The target is a subtilisin inhibitor domain-containing protein from Nocardiopsis: MSICKTFGAVAGAFVIAATMFTGTANAATLETVDADASATYWLAVVPGSLTDPDRPLDWSQATSVTLNCDPATGDHPNPKAACDLIEKSGSIASIEKGAICPKIYMPVTAFASGGEQYRETYPNKVCLNSDKGAVYQF

The starting design is a 68-residue minibinder: QPTEEENALEAFGAFMRSLESEAGDPAFEGFVRRVVAEARSFVSARRIRRVAEGMAPRVRELVLKALQ

The two are predicted to dock like this:
Amino acid sequence: MSICKTFGAVAGAFVIAATMFTGTANAATLETVDADASATYWLAVVPGSLTDPDRPLDWSQATSVTLNCDPATGDHPNPKAACDLIEKSGSIASIEKGAICPKIYMPVTAFASGGEQYRETYPNKVCLNSDKGAVYQF
Amino acid sequence: QPTEEENALEAFGAFMRSLESEAGDPAFEGFVRRVVAEARSFVSARRIRRVAEGMAPRVRELVLKALQ
């Protein structure tokens, strides 16, 4: 993958230059081609926190599924509901937050990769489910 | 459906690479074994090995070990 950049062009140069040229970048992003209309996600929910050293991630209790959108398939228990919510919101990260988040501290971290790179720790699974709906209900 | 399989395999590769820092936890090896077993249900071991070439060494080794 990747990317493009700014040039510090200009000047002296007369702004011409700028144009197409300098980026050689670090290509590193390789290309995340999203030419595919389908988006495939590998999703996981892992007990623990990305940031609280007293509650490290517990991979022995992790769950994960695959989700493919368009068509809505995968071993996710409810692919259509999950894909519809992602599409309506534009991304997992943008899904409108819910209102239910009890004050219980049993953190969980949600992960996604593929169609989106996303990770976020929640104070508990109820908060996660309220915020992300069907996407992480597995 | 090659495109769906290719996308799933690319997502698997990206997932494993994003978790490189977890490779020292023994519990993570068990998770990797479960995820690789799931991936094998829809793609071949050879394709998983090819994606593993893009992973950091510790995670790559866990994935390759899970394919044995």
């Amino acid at each position: 993958m990747s990317i493009c950049k700014t040039f510090g062009a200009v000047a002296g140069a007369f702004v011409i230059a700028a144009t197409m040229f300098t980026g050689t970048a670090n290509a590193a992003t390789l290309e995340t081609v999203d030419a595919d209309a389908s988006a495939t996600y590998w999703l996981a929910v892992v007990p623990g926190s990305l940031t609280d050293p007293d509650r490290p991630l517990d991979w022995s209790q992790a769950t994960s599924v695959t989700l493919n959108c368009d068509p809505a398939t995968g071993d996710h228990p409810n692919p259509k509901a999950a894909c519809d919510l992602i599409e309506k919101s534009g991304s997992i990260a943008s899904i409108e937050k819910g209102a239910i988040c009890p004050k219980i501290y049993m953190p969980v971290t949600a992960f996604a990769s593929g169609g989106e790179q996303y990770r976020e720790t929640y104070p508990n699974k109820v908060c996660l489910n309220s915020d992300k709906g069907a996407v992480y209900q597995f | 459906q090659p495109t769906e399989e290719e996308n799933a395999l690319e997502a698997f590769g990206a997932f494993m690479r994003s978790l490189e820092s977890e490779a020292g936890d023994p519990a993570f090896e068990g998770f990797v074994r479960r995820v690789v077993a799931e991936a094998r249900s829809f793609v071949s071991a050879r394709r998983i090995r090819r994606v593993a070439e893009g992973m950091a060494p510790r995670v790559r080794e866990l994935v390759l070990k899970a394919l044995q």

The site is a stretch of the target's strands, including Trp42, Ala44, Ser64 and Phe111, together with loops that carry Trp59 and Asp75. The binder lays helices 1 and 2 across it. All structures here are modeled, so every effect on binding is a prediction and not a measurement. Each round mutates the template, meaning the best binder so far, and is judged against it.

Round 1 combines p.Ala11Ser, p.Phe31Trp and p.Glu38Tyr. In the template, Ala11 has a backbone hydrogen bond to target Ser113, Phe31 rests on target Trp59, Ala62 and Ser64, and Glu38 lies near the like charge of target Asp75. The calculation strongly disfavors the set and finds no reliable binding mode. The larger ring at position 31 may not fit, but no mutation can be singled out.

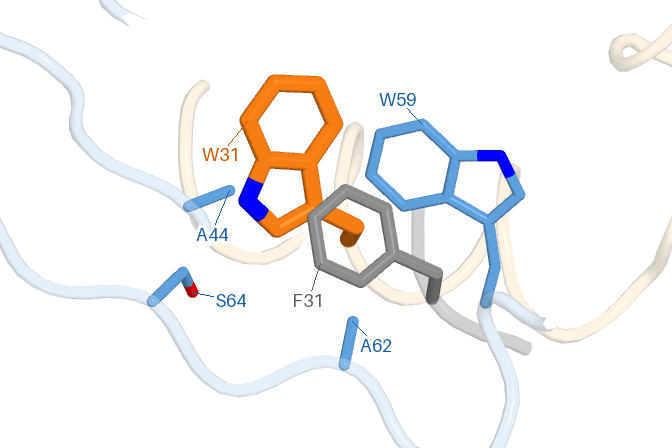
The p.Phe31Trp mutation beside target Ala44, Trp59, Ala62 and Ser64, with the old side chain gray, the new one orange and target residues blue. The close-ups each come from a single predicted structure, whose polar contacts are dashed; a bond that most other predictions lack is treated as absent in the text.

Round 2 makes p.Glu22Ser in helix 1, where the glutamate lies against target Trp59 and hydrogen-bonds to it. The mutation is predicted to be harmful. Serine keeps both kinds of interaction, so the contacts do not explain the loss.

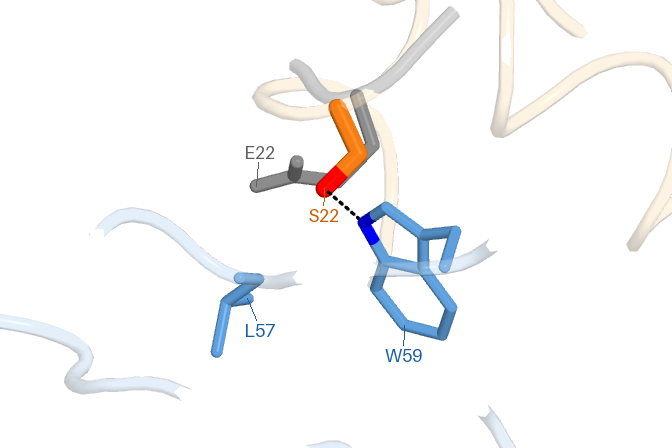
The p.Glu22Ser mutation with target Leu57 and Trp59.

In round 3, p.Phe28Ala replaces a helix 2 ring that also leans on target Trp59. By the model, this variant is far less likely to bind, and it cannot be placed with confidence. A methyl group probably cannot cover the target's indole as a phenyl ring does.

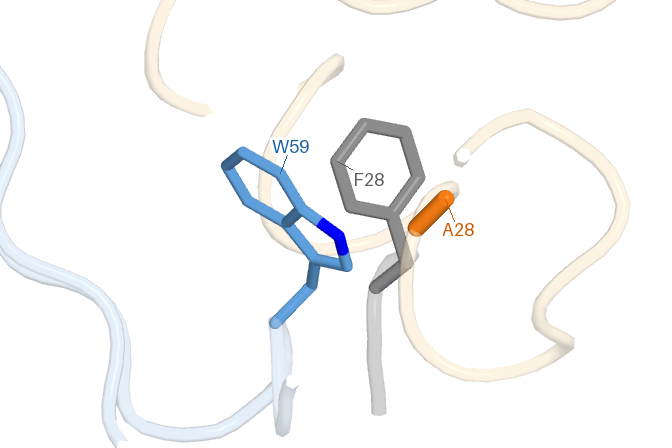
The p.Phe28Ala mutation next to target Trp59.

Round 4 brings together p.Glu22Ile, p.Phe28Met and p.Ala39Val. Binder Glu22 and Phe28 both contact target Trp59, while binder Ala39 grazes target Trp42. The combination is predicted to destabilize the complex severely, leaving no dependable pose. Disturbed packing around target Trp59 would agree with rounds 2 and 3.

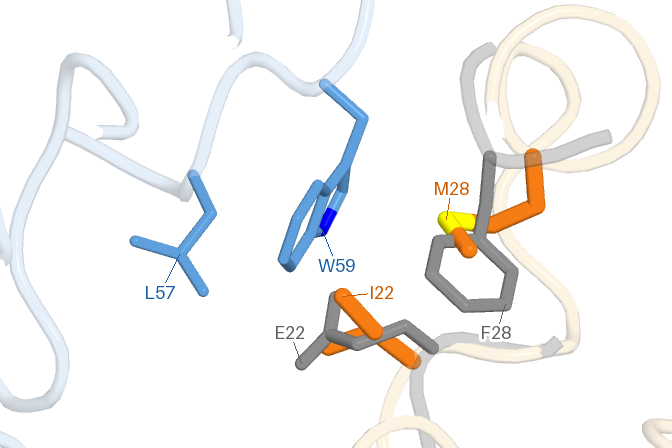
The p.Glu22Ile and p.Phe28Met mutations, overlaid on the template pose, near target Leu57 and Trp59.

Round 5 tests p.Ala27Leu, at a helix 2 alanine touching target Trp59 and Ser60. It is predicted to be harmless but brings no gain, so the template stays. The binder shifts, and leucine touches only target Ser60. The extra bulk seems to be accommodated without adding useful packing.

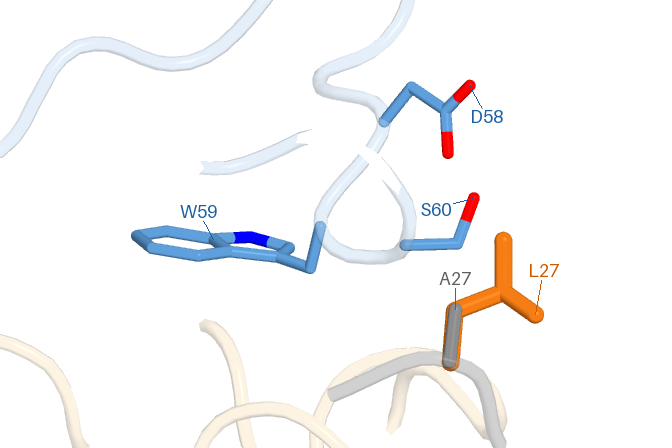
The p.Ala27Leu mutation with target Asp58, Trp59 and Ser60.

Round 6 pairs p.Glu22Tyr with p.Phe28Arg, again changing residues that sit against target Trp59. The pair is heavily disfavored by the calculation, and no credible complex emerges. Putting a charge in place of a nonpolar ring may be costly, though the tyrosine could contribute too.

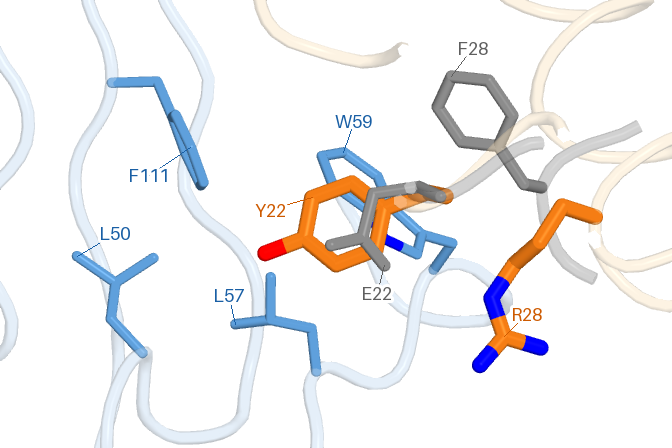
The p.Phe28Arg and p.Glu22Tyr mutations, overlaid on the template pose, with target Leu50, Leu57, Trp59 and Phe111.

Round 7 introduces p.Phe15Ile, p.Glu22Trp and p.Arg34Trp. Binder Phe15 lies across target Trp42, Ala44, Phe111 and Ser113, Glu22 meets target Trp59, and Arg34 hydrogen-bonds to the backbone of target Ala62. The predicted harm is large. With no trustworthy pose the cause is uncertain, but isoleucine may cover the strands less well than a flat ring.

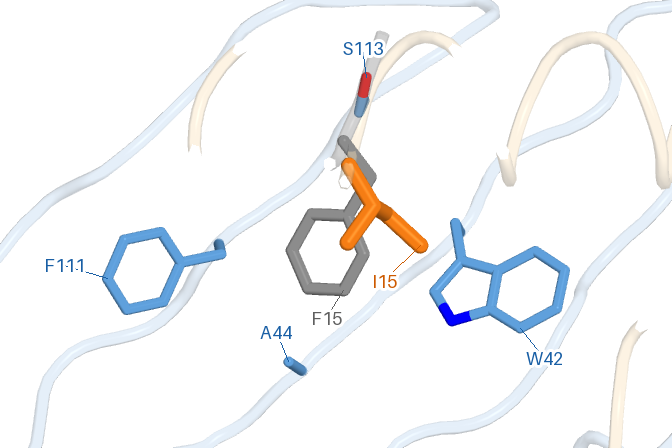
The p.Phe15Ile mutation, overlaid on the template pose, among target Trp42, Ala44, Phe111 and Ser113.

Round 8 makes p.Phe42Arg in helix 2, where the binder's phenylalanine rests against target Trp42. The calculation strongly favors it, and the variant becomes the template. Binder Arg42 forms a salt bridge with target Asp75, while binder Leu19 loses touch with target Phe111. The charge pair probably outweighs the lost packing, and it may also ease repulsion between binder Glu38 and the same aspartate.

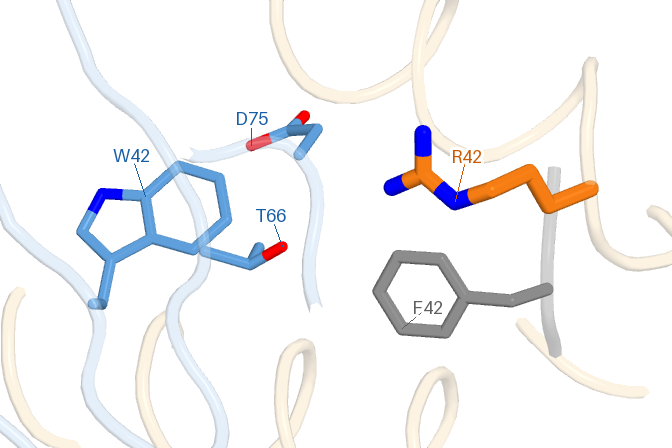
The p.Phe42Arg mutation with target Trp42, Thr66 and Asp75.

In round 9, p.Phe31Met changes the ring that spans target Trp59, Ala62 and Ser64. Binding becomes much less likely by the model, which settles on no confident placement. Methionine is also nonpolar, so this position seems to need the shape and rigidity of the ring.

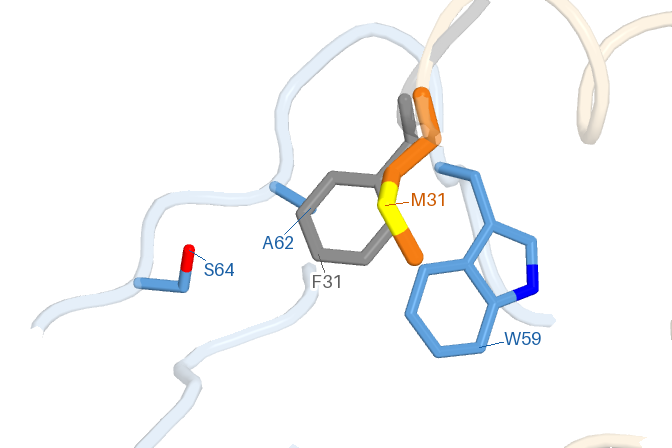
The p.Phe31Met mutation, overlaid on the template pose, with target Trp59, Ala62 and Ser64.

Round 10 applies p.Leu19Ala, p.Phe28Leu and p.Val35Leu. Binder Leu19 and Phe28 contact target Trp59, and binder Val35 contacts target Trp42. Together the mutations are predicted to be very harmful, and the pose becomes unreliable. Thinner packing around target Trp59 is a plausible cause, as is crowding at target Trp42.

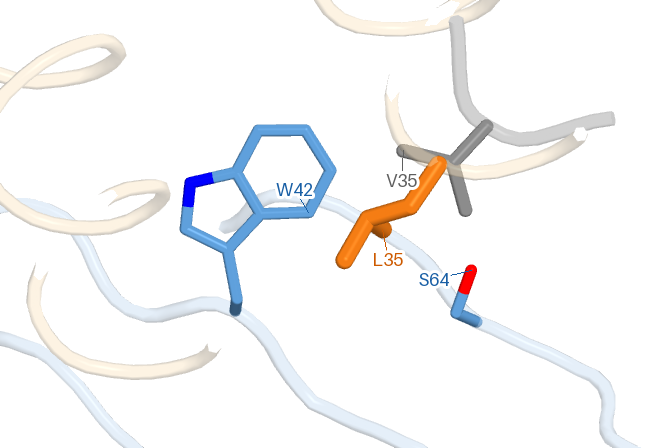
The p.Val35Leu mutation near target Trp42 and Ser64.

Round 11 combines p.Glu4Thr, p.Phe15Lys and p.Phe28Val. In this template, Glu4 hydrogen-bonds to target Asn68 and Thr73, Phe15 touches target Trp42, Ala44, Trp59 and Phe111, and Phe28 meets target Trp59. A large destabilization is predicted, with no convincing bound arrangement. Lysine would suit that nonpolar patch poorly, although its effect cannot be separated from the others.

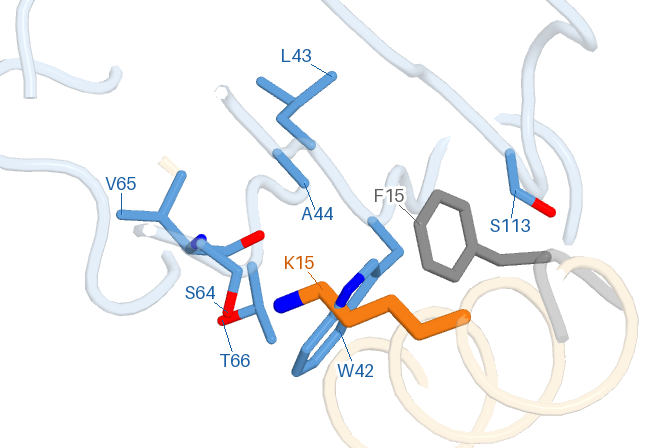
The p.Phe15Lys mutation, overlaid on the template pose, with target residues including Trp42, Ala44 and Ser113.

Round 12 tries p.Glu4Arg, p.Ala27Ser and p.Arg34Lys. Binder Glu4 bonds to target Asn68 and Thr73, Ala27 touches target Trp59 and Ser60, and Arg34 bonds to the backbone of target Trp59 and Ala62. This variant is strongly disfavored by the calculation. In its shifted pose, Arg4 only brushes target Pro71 and Lys34 has no lasting partner, though Ser27 adds a hydrogen bond to the backbone of target Trp59. The lost polar anchors probably matter more than the new one.

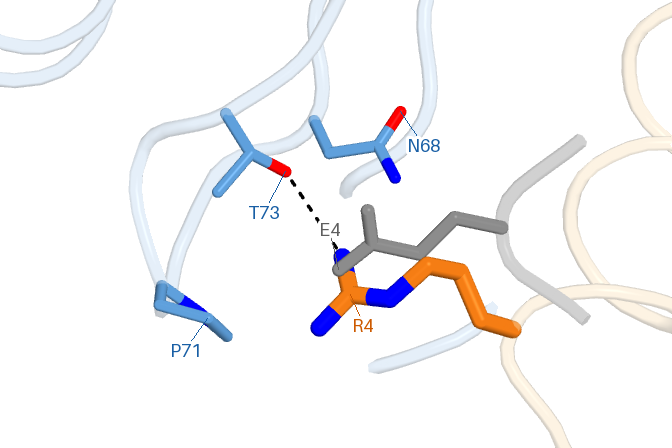
The p.Glu4Arg mutation with target Asn68, Pro71 and Thr73.

Round 13 joins p.Glu4Arg to p.Ala11Lys and p.Arg34Leu. Binder Glu4 and Arg34 make the bonds just described, and Ala11 has its backbone bond to target Ser113. The model rates binding as far less likely and offers no firm pose. Leucine cannot reproduce arginine's side-chain hydrogen bonds, and lysine may be too large at position 11, but neither is tested alone.

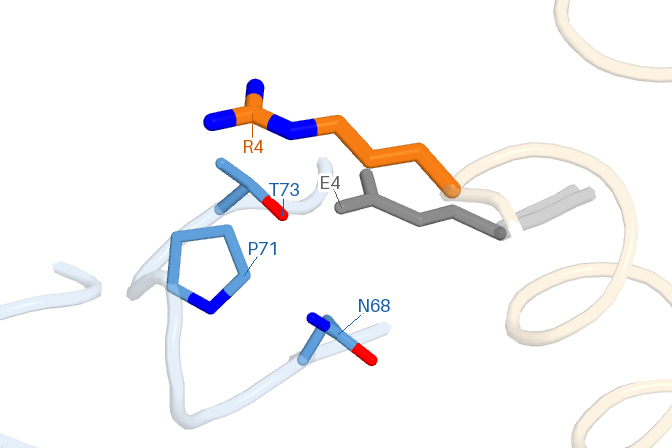
The p.Glu4Arg mutation, overlaid on the template pose, near target Asn68, Pro71 and Thr73.

Round 14 consists of p.Phe15Trp, p.Asp25Val and p.Arg34Tyr. Binder Phe15 covers the patch around target Trp42 and Ala44, Asp25 in the binder's loop skims target Trp59, and Arg34 holds the target backbone at Trp59 and Ala62. The set is predicted to be highly harmful. No placement is secure enough to interpret, though crowding at position 15 or lost bonds at position 34 could be responsible.

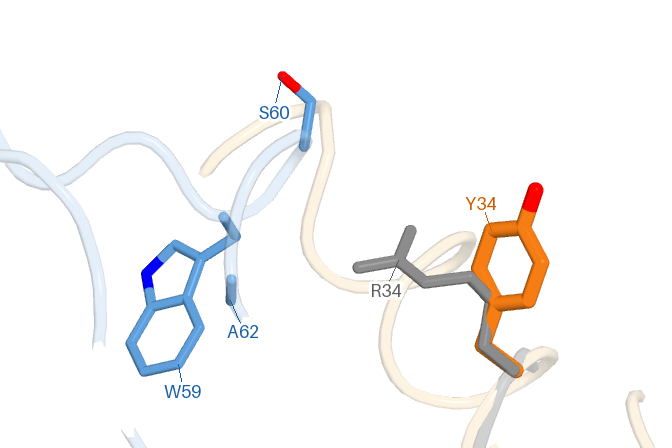
The p.Arg34Tyr mutation, overlaid on the template pose, with target Trp59, Ser60 and Ala62.

Round 15 makes p.Asn7Arg and p.Ala8Leu in helix 1, where the asparagine touches target Thr40 and the alanine target Thr66. The pair is predicted to stabilize the complex greatly, and both join the template. Arg7 reaches target Ser38, and Leu8 settles against target Thr40 and Trp42. Nearby contacts rearrange: binder Leu19 regains target Phe111, for example, while binder Phe15 leaves target Trp59 and Phe111. Leucine's added nonpolar surface may explain the gain, but the credit belongs to the pair.

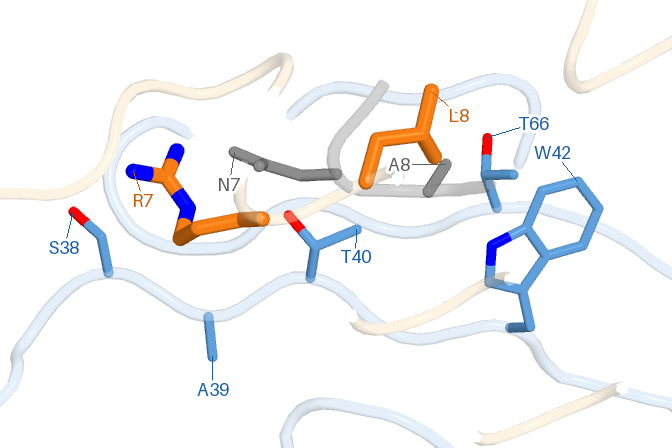
The p.Ala8Leu and p.Asn7Arg mutations with target Ser38, Ala39, Thr40, Trp42 and Thr66.

Round 16 tests p.Ala39Leu, at a helix 2 alanine that now rests on target Trp42. The calculation is essentially indifferent, and the template is kept. Leucine holds the same contact, while gains and losses elsewhere in the interface may cancel.

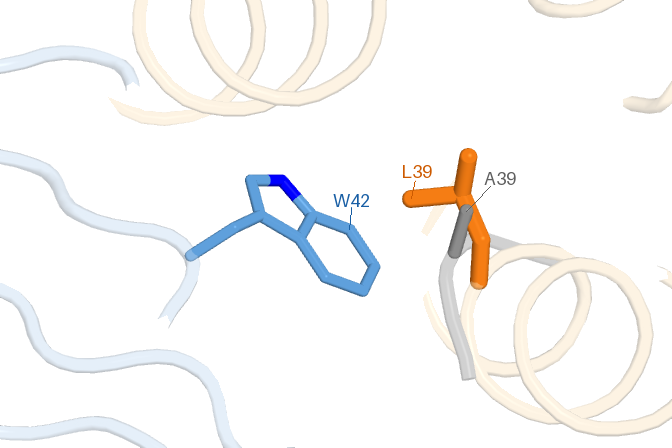
The p.Ala39Leu mutation beside target Trp42.

Round 17 pairs p.Phe12Met with p.Phe31Leu. Binder Phe12 lies on target Trp42, and Phe31 on target Trp59, Ala62 and Ser64. The complex is predicted to be much less stable. Met12 retains its partner, but Leu31 reaches only target Trp59. As in round 9, this suggests that position 31 needs its ring, although Met12 may share the blame.

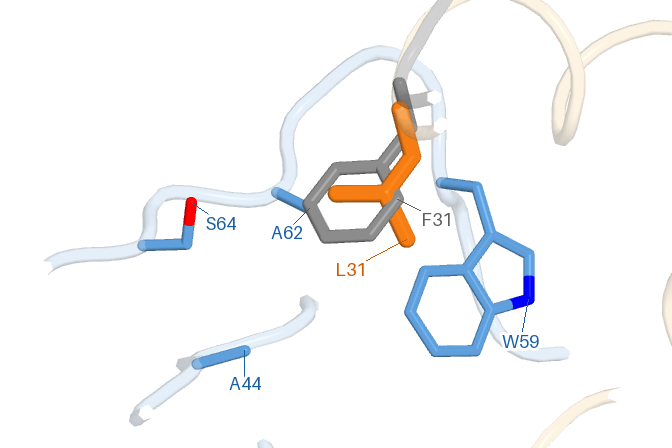
The p.Phe31Leu mutation with target Ala44, Trp59, Ala62 and Ser64.

Round 18 introduces p.Glu10Arg, p.Glu38Gln and p.Ser41Arg. Binder Glu10 and Ser41 have no steady target contact, while Glu38 lies on target Trp42, close to the negative charge of target Asp75. The set is predicted to be helpful and is carried forward. Gln38 keeps the packing and hydrogen-bonds to the side chain and backbone of target Ser64, Arg41 forms a salt bridge with target Asp75, and Arg10 still has no steady partner. Better charge matching around the aspartate is the likely reason, though no mutation is isolated.

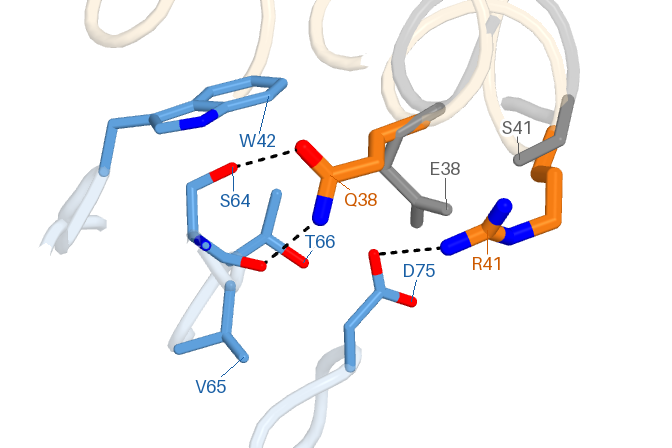
The p.Glu38Gln and p.Ser41Arg mutations with target Trp42, Ser64, Val65, Thr66 and Asp75.

The best design overall carries p.Asn7Arg, p.Ala8Leu, p.Glu10Arg, p.Glu38Gln, p.Ser41Arg and p.Phe42Arg. Its interface is confidently modeled, and it is predicted to be far more likely to bind than the starting design.

Its sequence is: QPTEEERLLRAFGAFMRSLESEAGDPAFEGFVRRVVAQARRRVSARRIRRVAEGMAPRVRELVLKALQ

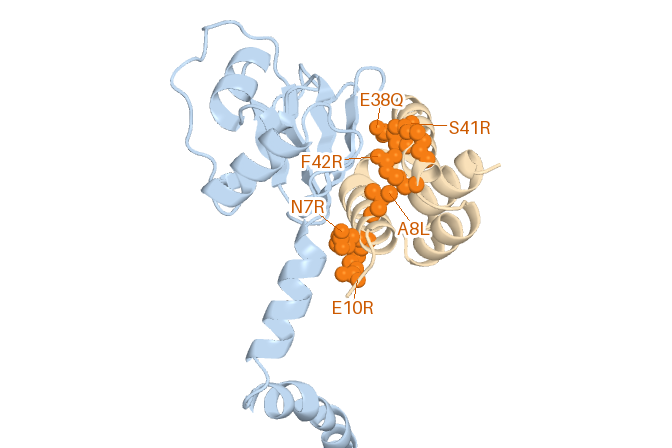
The whole final complex, with the target pale blue, the binder pale orange and side chains that differ from the start as orange spheres.

For this target, the predictions favor a nonpolar core fitted around its Trp42 and Trp59. Binder Leu8, Phe12, Phe15, Val35 and Ala39 cover the first, while binder Leu19, Ala27, Phe28 and Phe31 surround the second. Single mutations support phenylalanine at binder positions 28 and 31, and glutamate over serine at 22. The case for binder Phe15, and for the hydrogen bonds of binder Glu4 and Arg34, rests on combined mutations and is less certain.

The predicted gains lie around that core: arginines at binder positions 41 and 42 facing target Asp75, a neutral amide at 38 bonding to target Ser64, and arginine at 7 with leucine at 8 near target Thr40 and Trp42. Of these, only Arg42 is tested alone. Leucine at binder position 27 or 39 is tolerated without benefit. The calculations argue against shrinking or replacing the core rings, and suggest avoiding an acidic side chain beside target Asp75.